Scientist: This site mixes exposed charges, hydrophobic patches and open backbone, so an antibody has to balance packing against polar pairing. The target is an eL8/eL30/eS12/Gadd45 domain-containing ribosomal protein from the TACK archaea.

Target sequence: MKILNKSQIEGFLSQVVKKGKIIYGTNEVLEELKGSKAVIVSQSIKPNVRQKLYRDCKKNSIPIIEYDGSSIELGRAIGKNFRISVLSIKSTGGYDLKEILPEVKS

Starting Fv, numbered sequentially along each chain: VH: QVQLVQSGAEVKKPGASVKVSCKASGYNFLDYSIHWVRQAPGQGLEWMGYIDIEDGDAEYNQKFKDRVTMTRDTSTSTVYMELSSLRSEDTAVYYCARAVNLGLTFDYWGQGTLVTVSS VL: DVVMTQSPLSLPVTLGQPASISCRSSQSVEFYYGTAYLHWFQQRPGQSPRRLIYKASNRASGVPDRFSGSGSGTDFTLKISRVEAEDVGVYYCSQGLYYPPTFGGGTKVEIK

Structure prediction before any mutation:
Amino acid sequence: MKILNKSQIEGFLSQVVKKGKIIYGTNEVLEELKGSKAVIVSQSIKPNVRQKLYRDCKKNSIPIIEYDGSSIELGRAIGKNFRISVLSIKSTGGYDLKEILPEVKS
Amino acid sequence: QVQLVQSGAEVKKPGASVKVSCKASGYNFLDYSIHWVRQAPGQGLEWMGYIDIEDGDAEYNQKFKDRVTMTRDTSTSTVYMELSSLRSEDTAVYYCARAVNLGLTFDYWGQGTLVTVSS
Amino acid sequence: DVVMTQSPLSLPVTLGQPASISCRSSQSVEFYYGTAYLHWFQQRPGQSPRRLIYKASNRASGVPDRFSGSGSGTDFTLKISRVEAEDVGVYYCSQGLYYPPTFGGGTKVEIK
């Protein structure tokens, strides 16, 4: 089982920002959820937003990655100076997503 | 070090309101929400609601939605919970707690505020 | 709402002996990848609750290693490998997968 820390997720995001495609923001992510490769969620997400997001991701078989940092830290990880509570990876730009996904419990 | 310091005990009559404060220190106040949990004497823990500190939005347990209001003052790092139309069954210790919302877990708790409602 | 049922309600224990507390949820509190949003809190007499275990098996900072959590799905256990006098109090489980979060009814641990 691979367990990624905060820095490993940040390192992955710095690469995806350069060569991939990221959508951020609750409404934006939910509106374009289909086709997402994974969704990254910060510790600061509002509980009712988290509930809706988790339900919709499960329905669409989209992996969720829990980021162990605040929304301001997640924003910084993709080069923004504002809070981002949730983002979606639409394209990795060639990076292997499996390296940051939690293992499925067997 | 994280601290949540609550206002002192209150004695109220039925029909009155109470407003409990919770002052946060030792962390970035805007980065976490504050939840309120109460405990009637000899009873378990009952979640009442939360407030998002950044935008001031609050969500309440359906049981309390018509009687509870949560607010915050970012300039003093303080949250408030007001419960109106008090009844004797509202006699409880009221806790504020800092939450990690992703897992809905409460990592630091205030010392509690006893509110006694008696005729 | 998800109902959390603890057993036993009262647990008299002998100092130095193990103790085990059960928590059962009315529906699974696991999500993708088997992450369980099940947490344990300790409330010593006259004190606020303190977090012991989060996400079923992770000890909170400063919690002694005699405390451990395990379980999956709907069935979870808190174990104290060797009960000490300071472990007296009430233990609560909670779930955080479904909104609203809910607590078990508590298990009172006493020294007999």

Colleague: All structures and outcomes here are computed, not measured. We compare each mutant with the template, the best design so far.

Scientist: What about light-chain Y33F + K55N + L97Y? Tyr33 packs against target Pro63, Pro102 and Val104, Lys55 pairs with Glu66, and Leu97 touches Tyr54 while its backbone bonds to Arg50.

Colleague: Predicted affinity is about the same, so the template stays. Phe33 keeps both prolines and Tyr97 the backbone bond. The Val104, Glu66 and Tyr54 contacts of these positions go, suggesting they are dispensable.

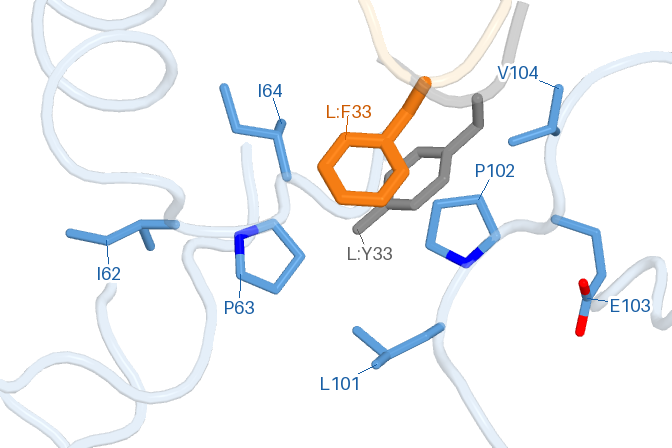
Light-chain Y33F near target Pro63, Pro102 and Val104, with the old side chain gray, the new orange and the target blue. These views use one predicted model apiece and draw its polar contacts as dashes; the text goes by what most predictions agree on, which may be fewer bonds.

Scientist: And light-chain Y32Q? This CDR-L1 tyrosine lies against target Lys58, Pro63 and Ile64.

Colleague: Computed binding goes up sharply, and this becomes the template. Gln32 still touches Pro63 and hydrogen-bonds to the backbone of Ile62 and Ile64. Its amide probably satisfies exposed peptide groups that the ring could only cover.

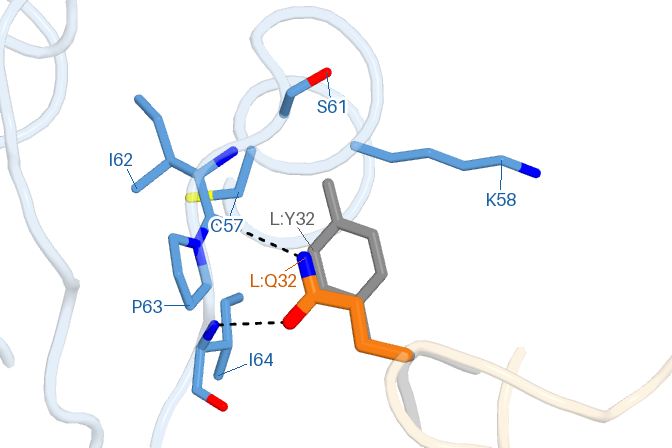
Light-chain Y32Q beside target Lys58, Ile62, Pro63 and Ile64.

Scientist: Take heavy-chain L104Y with light-chain Y37F + A56V. Leu104 touches target Pro47, Tyr37 hydrogen-bonds to Glu66, and Ala56 has no stable contact.

Colleague: That is a far poorer predicted binder, and we drop it. Tyr104 reaches Pro47 and Arg50, Phe37 meets Tyr54 and Glu66 without the hydrogen bond, and Val56 stays clear. Heavy-chain Leu102 and light-chain Leu97 lose their backbone bonds to Arg50. Crowding or the missing hydroxyl could be responsible.

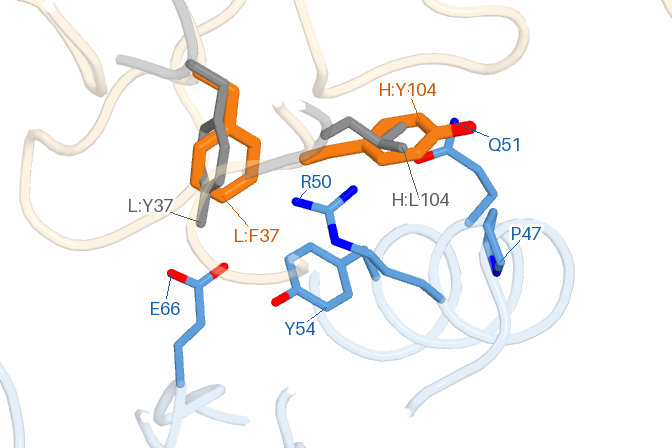
Light-chain Y37F and heavy-chain L104Y around target Pro47, Arg50, Tyr54 and Glu66.

Scientist: How about heavy-chain N101S with light-chain G34Y + Y37L? Asn101, in CDR-H3, bonds to the target's Ile45 backbone and Arg50 and touches Pro47. Gly34 has no steady partner, and Tyr37 holds Glu66.

Colleague: Predicted affinity is much lower, so the template stands. No reliable pose emerges from which to read contacts. Losing two hydrogen-bonding side chains may matter, as may replacing a loop glycine.

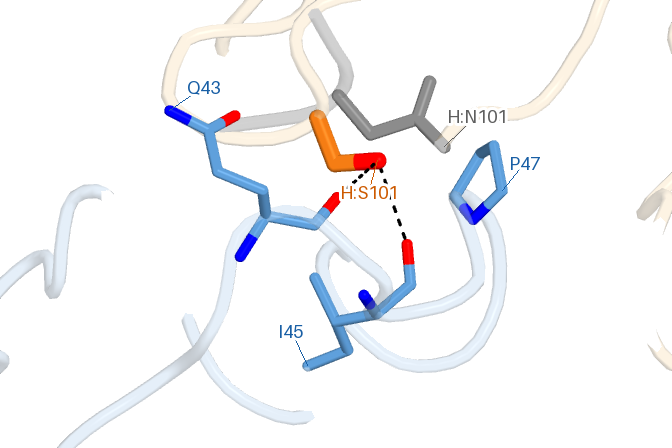
Heavy-chain N101S with target Gln43, Ile45 and Pro47.

Scientist: What does light-chain Y98I do? The CDR-L3 tyrosine only grazes target Gln51.

Colleague: Computed binding hardly moves, and we keep tyrosine. Isoleucine grazes Gln51 too, so the position seems peripheral.

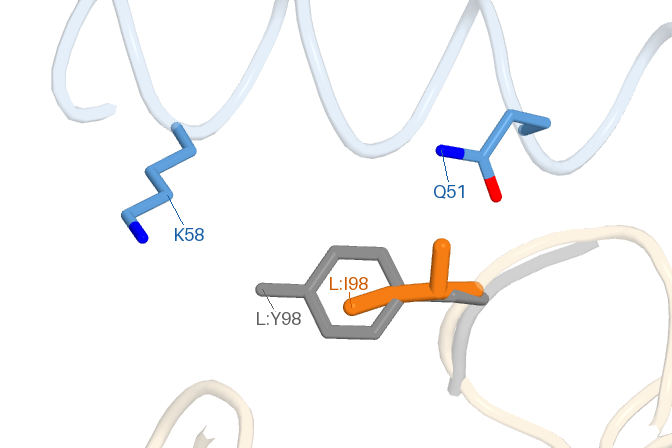
Light-chain Y98I near target Gln51 and Lys58.

Scientist: And heavy-chain E59S, where the CDR-H2 glutamate hydrogen-bonds to target Asn48?

Colleague: It is an equivalent predicted binder and isn't adopted. Serine loses the contact, which may be worth little because water can satisfy both partners.

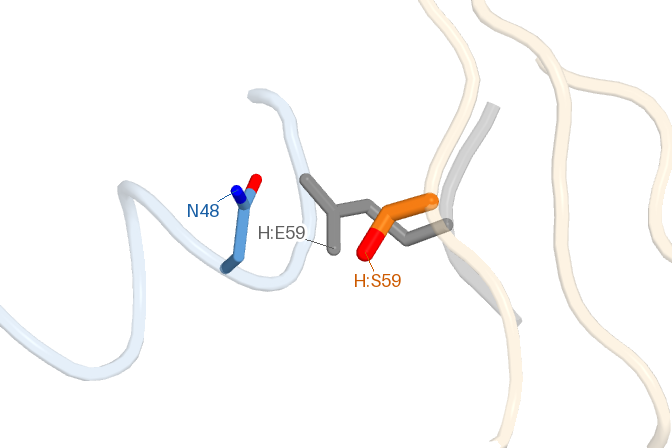
Heavy-chain E59S opposite target Asn48.

Scientist: Heavy-chain Glu54 rests against target Arg83. What happens with E54D?

Colleague: Predicted affinity holds level, and glutamate stays. Aspartate forms a salt bridge with Arg83, but both acids offer the same charge, so the gain may be negligible.

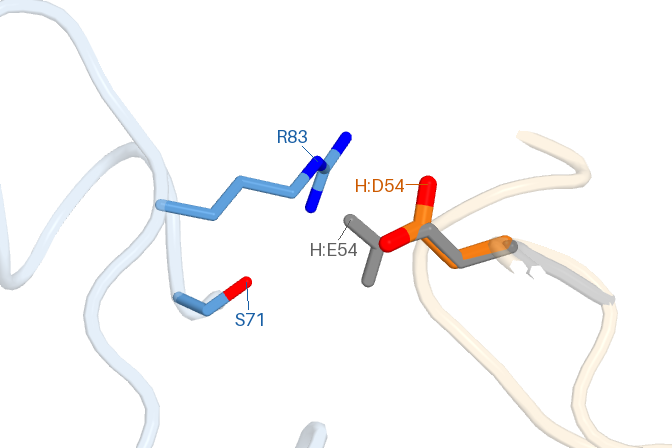
Heavy-chain E54D near target Ser71 and Arg83.

Scientist: What about light-chain Y33A, at the ring touching target Pro63, Pro102 and Val104?

Colleague: That edit is expected to reduce affinity, so we leave it out. Alanine reaches only Val104. Since the mutant with phenylalanine kept both prolines and held level, the ring probably matters more than the hydroxyl.

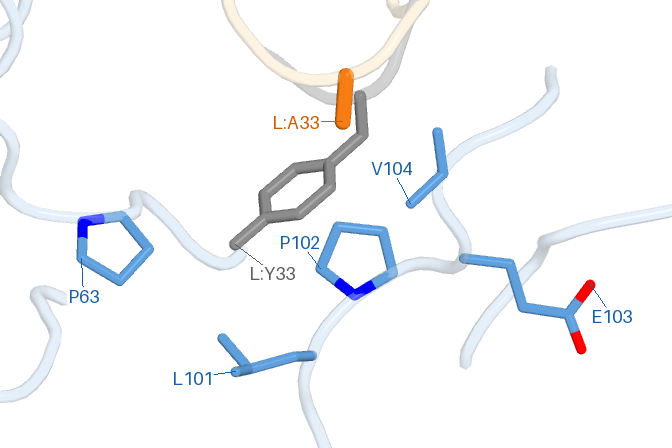
Light-chain Y33A with target Pro63, Pro102 and Val104.

Scientist: And light-chain N58D? This CDR-L2 asparagine just brushes target Ile3.

Colleague: No real change in affinity is expected, and asparagine remains. Aspartate has no steady contact, so its charge apparently finds nothing to use.

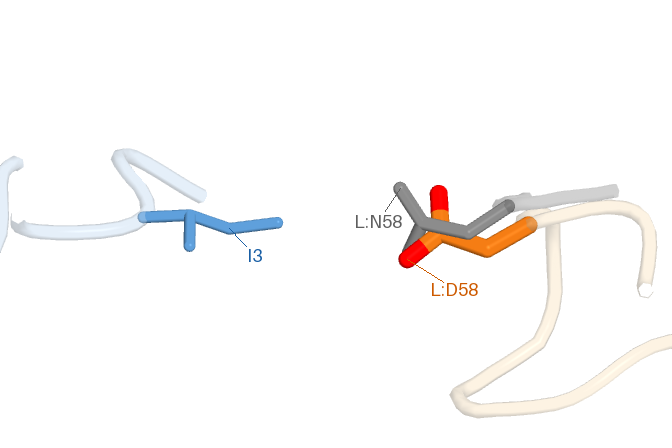
Light-chain N58D near target Ile3.

Scientist: Consider heavy-chain Y32R + V100N + G103Q. Tyr32, in CDR-H1, leans on target Gln43, Val100 has no stable contact, and Gly103 skims Arg50.

Colleague: Predicted affinity is higher, making this the template. Arg32 keeps the packing and adds a hydrogen bond to Gln43. Asn100 brushes Gln43 and Asp68, Gln103 skims Arg50, and heavy-chain Leu104 regains contact with Arg50. Polar groups plausibly suit this polar patch, though no single edit can take the credit.

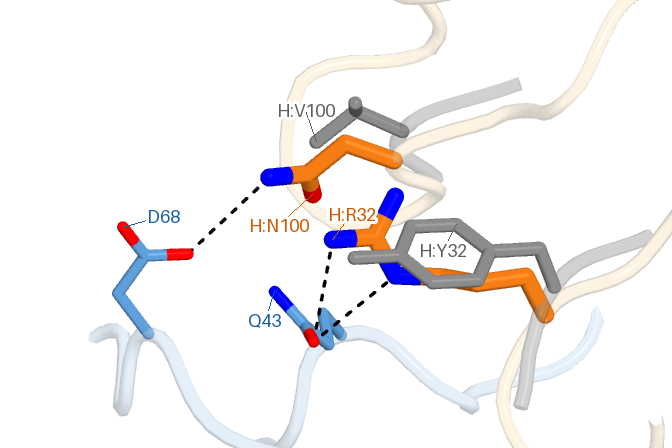
Heavy-chain Y32R + V100N beside target Gln43 and Asp68.

Scientist: What of heavy-chain L30Y? The leucine makes only glancing contact with target Arg83.

Colleague: Computed binding is essentially unchanged, so leucine stays. The ring gets no better hold on Arg83.

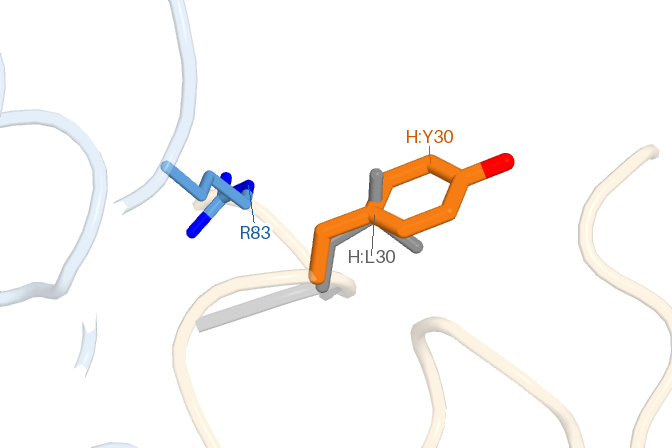
Heavy-chain L30Y near target Arg83.

Scientist: And heavy-chain D52Y + N100T + N101W? Asp52 touches target Lys46, Asn100 brushes Gln43 and Asp68, and Asn101 bonds to Gln43, Ile45 and Arg50.

Colleague: Computed binding goes down steeply, and the mutant is set aside. Tyr52 touches Lys46 and bonds to the Ser44 backbone, while Thr100 grazes Gln43. Trp101 lies against Asp68, with all of the asparagine's bonds gone. Both mutants replacing Asn101 fare badly, suggesting a snug polar site, but both carry other edits.

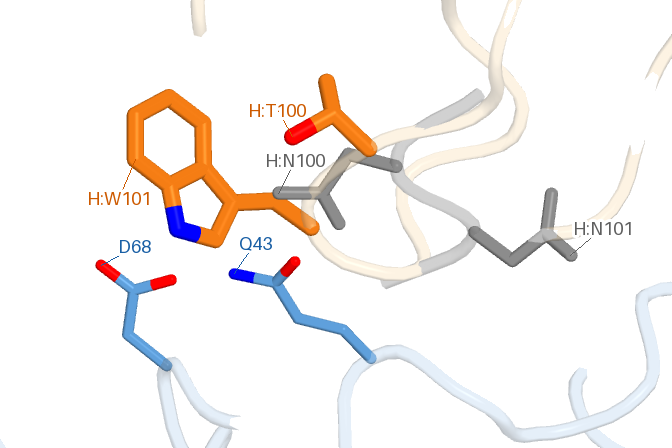
Heavy-chain N101W + N100T near target Gln43 and Asp68, with the old binder laid onto the new pose.

Scientist: How does heavy-chain L102G with light-chain E30R + F31I fare? Leu102 contacts target Val41, Ser42, Gln43 and Glu66, Glu30 pairs with Lys105, and Phe31 covers Tyr54, Lys58 and Ile64.

Colleague: It is a poorer predicted binder and isn't kept. Gly102 makes only backbone bonds, to Arg50 and Tyr54. Arg30 gives up the salt bridge for a backbone bond to Lys58, and Ile31 misses Ile64. The pose shifts, bringing heavy-chain Asp31 near the like-charged target Glu73. Lost packing and the charge reversal may both contribute.

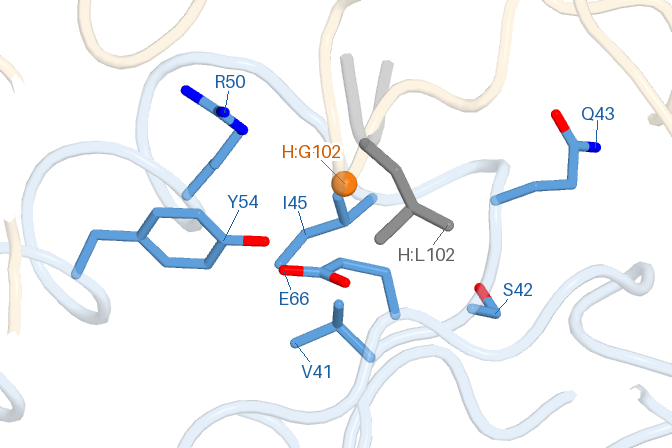
Heavy-chain L102G among target Val41, Ser42, Gln43, Arg50, Tyr54 and Glu66.

Scientist: What about heavy-chain L30W, at the leucine grazing target Arg83?

Colleague: Predicted affinity is similar, leaving the template as it is. Tryptophan, like tyrosine, merely skims Arg83, so extra bulk seems unused here.

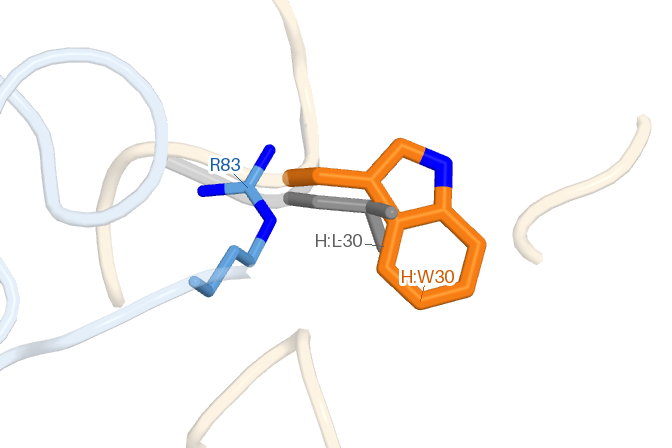
Heavy-chain L30W near target Arg83.

Scientist: And light-chain K55R, where lysine forms a salt bridge with target Glu66?

Colleague: Computed binding stays roughly even, and we retain lysine. Arginine makes no lasting contact. Together with the earlier asparagine, that suggests this bridge contributes little.

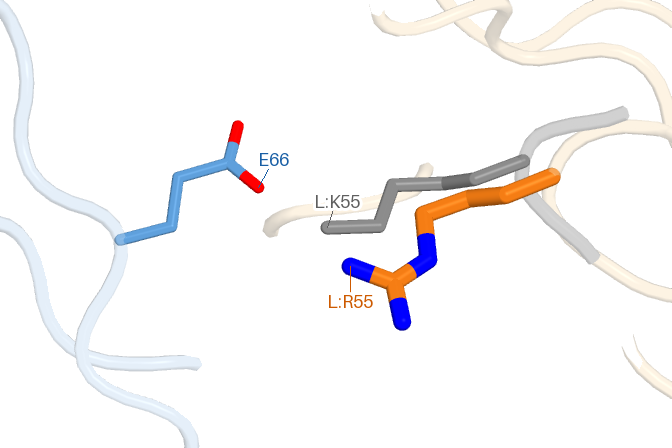
Light-chain K55R opposite target Glu66.

Scientist: What does heavy-chain L102T do? The leucine sits against target Val41, Ser42, Gln43 and Glu66, its backbone bonded to Arg50.

Colleague: It is expected to enhance affinity and becomes the template. Thr102 keeps all of those but Gln43 and adds a backbone bond to Tyr54, while heavy-chain Gln103 now hydrogen-bonds to Glu66. Glycine also made the Tyr54 bond, so threonine's advantage may be leaving room for it while still packing.

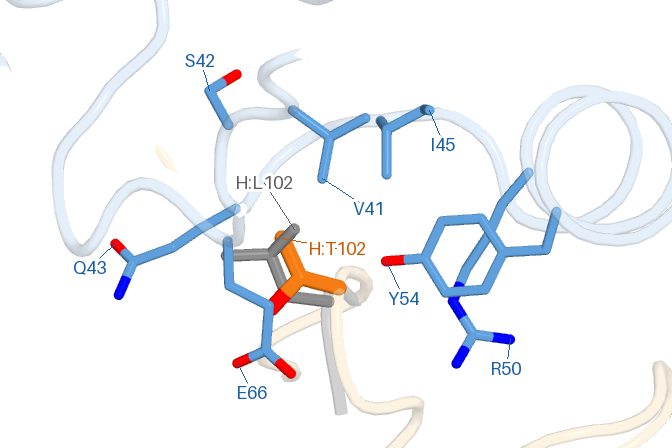
Heavy-chain L102T among target Val41, Ser42, Arg50, Tyr54 and Glu66.

Scientist: Which design is best overall?

Colleague: That one, combining light-chain Y32Q with heavy-chain Y32R + V100N + L102T + G103Q. It is a far better predicted binder than the start, with a confidently modelled interface.

Final sequences: VH: QVQLVQSGAEVKKPGASVKVSCKASGYNFLDRSIHWVRQAPGQGLEWMGYIDIEDGDAEYNQKFKDRVTMTRDTSTSTVYMELSSLRSEDTAVYYCARANNTQLTFDYWGQGTLVTVSS VL: DVVMTQSPLSLPVTLGQPASISCRSSQSVEFQYGTAYLHWFQQRPGQSPRRLIYKASNRASGVPDRFSGSGSGTDFTLKISRVEAEDVGVYYCSQGLYYPPTFGGGTKVEIK

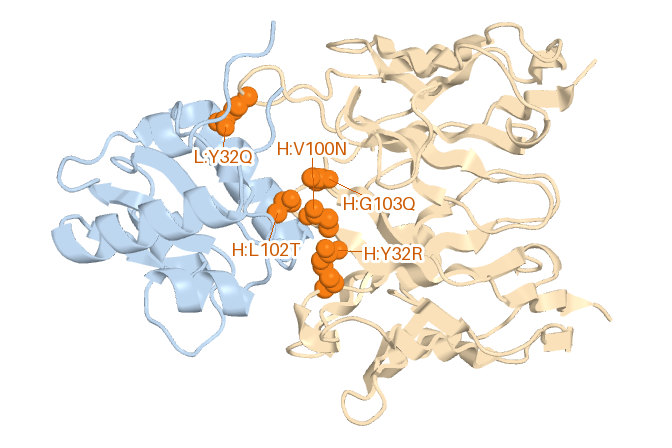
The whole final complex, target pale blue and binder pale orange, with side chains that differ from the start as orange spheres.

Scientist: So what does this target want from a binder?

Colleague: The predictions favor well-placed hydrogen bonds supported by packing. Single edits give the clearest evidence: glutamine at light-chain 32 for the target's Ile62 and Ile64 backbone, a ring at light-chain 33 for its prolines, and compact threonine at heavy-chain 102.

Combined edits point, less surely, to heavy-chain Asn101 for the Ile45 backbone, polar heavy-chain residues at 32, 100 and 103 around target Gln43 and Glu66, light-chain Tyr37 for Glu66, and light-chain Phe31 over Tyr54 and Ile64. Heavy-chain acids face target Lys46 and Arg83, and both chains offer backbone to Arg50.

The predictions argue against truncating light-chain 33 and, tentatively, against large rings at heavy-chain 101 or 104 and glycine at 102. The substitutions tried at heavy-chain 30, 54 and 59 and light-chain 55, 58 and 98 bring no clear predicted gain.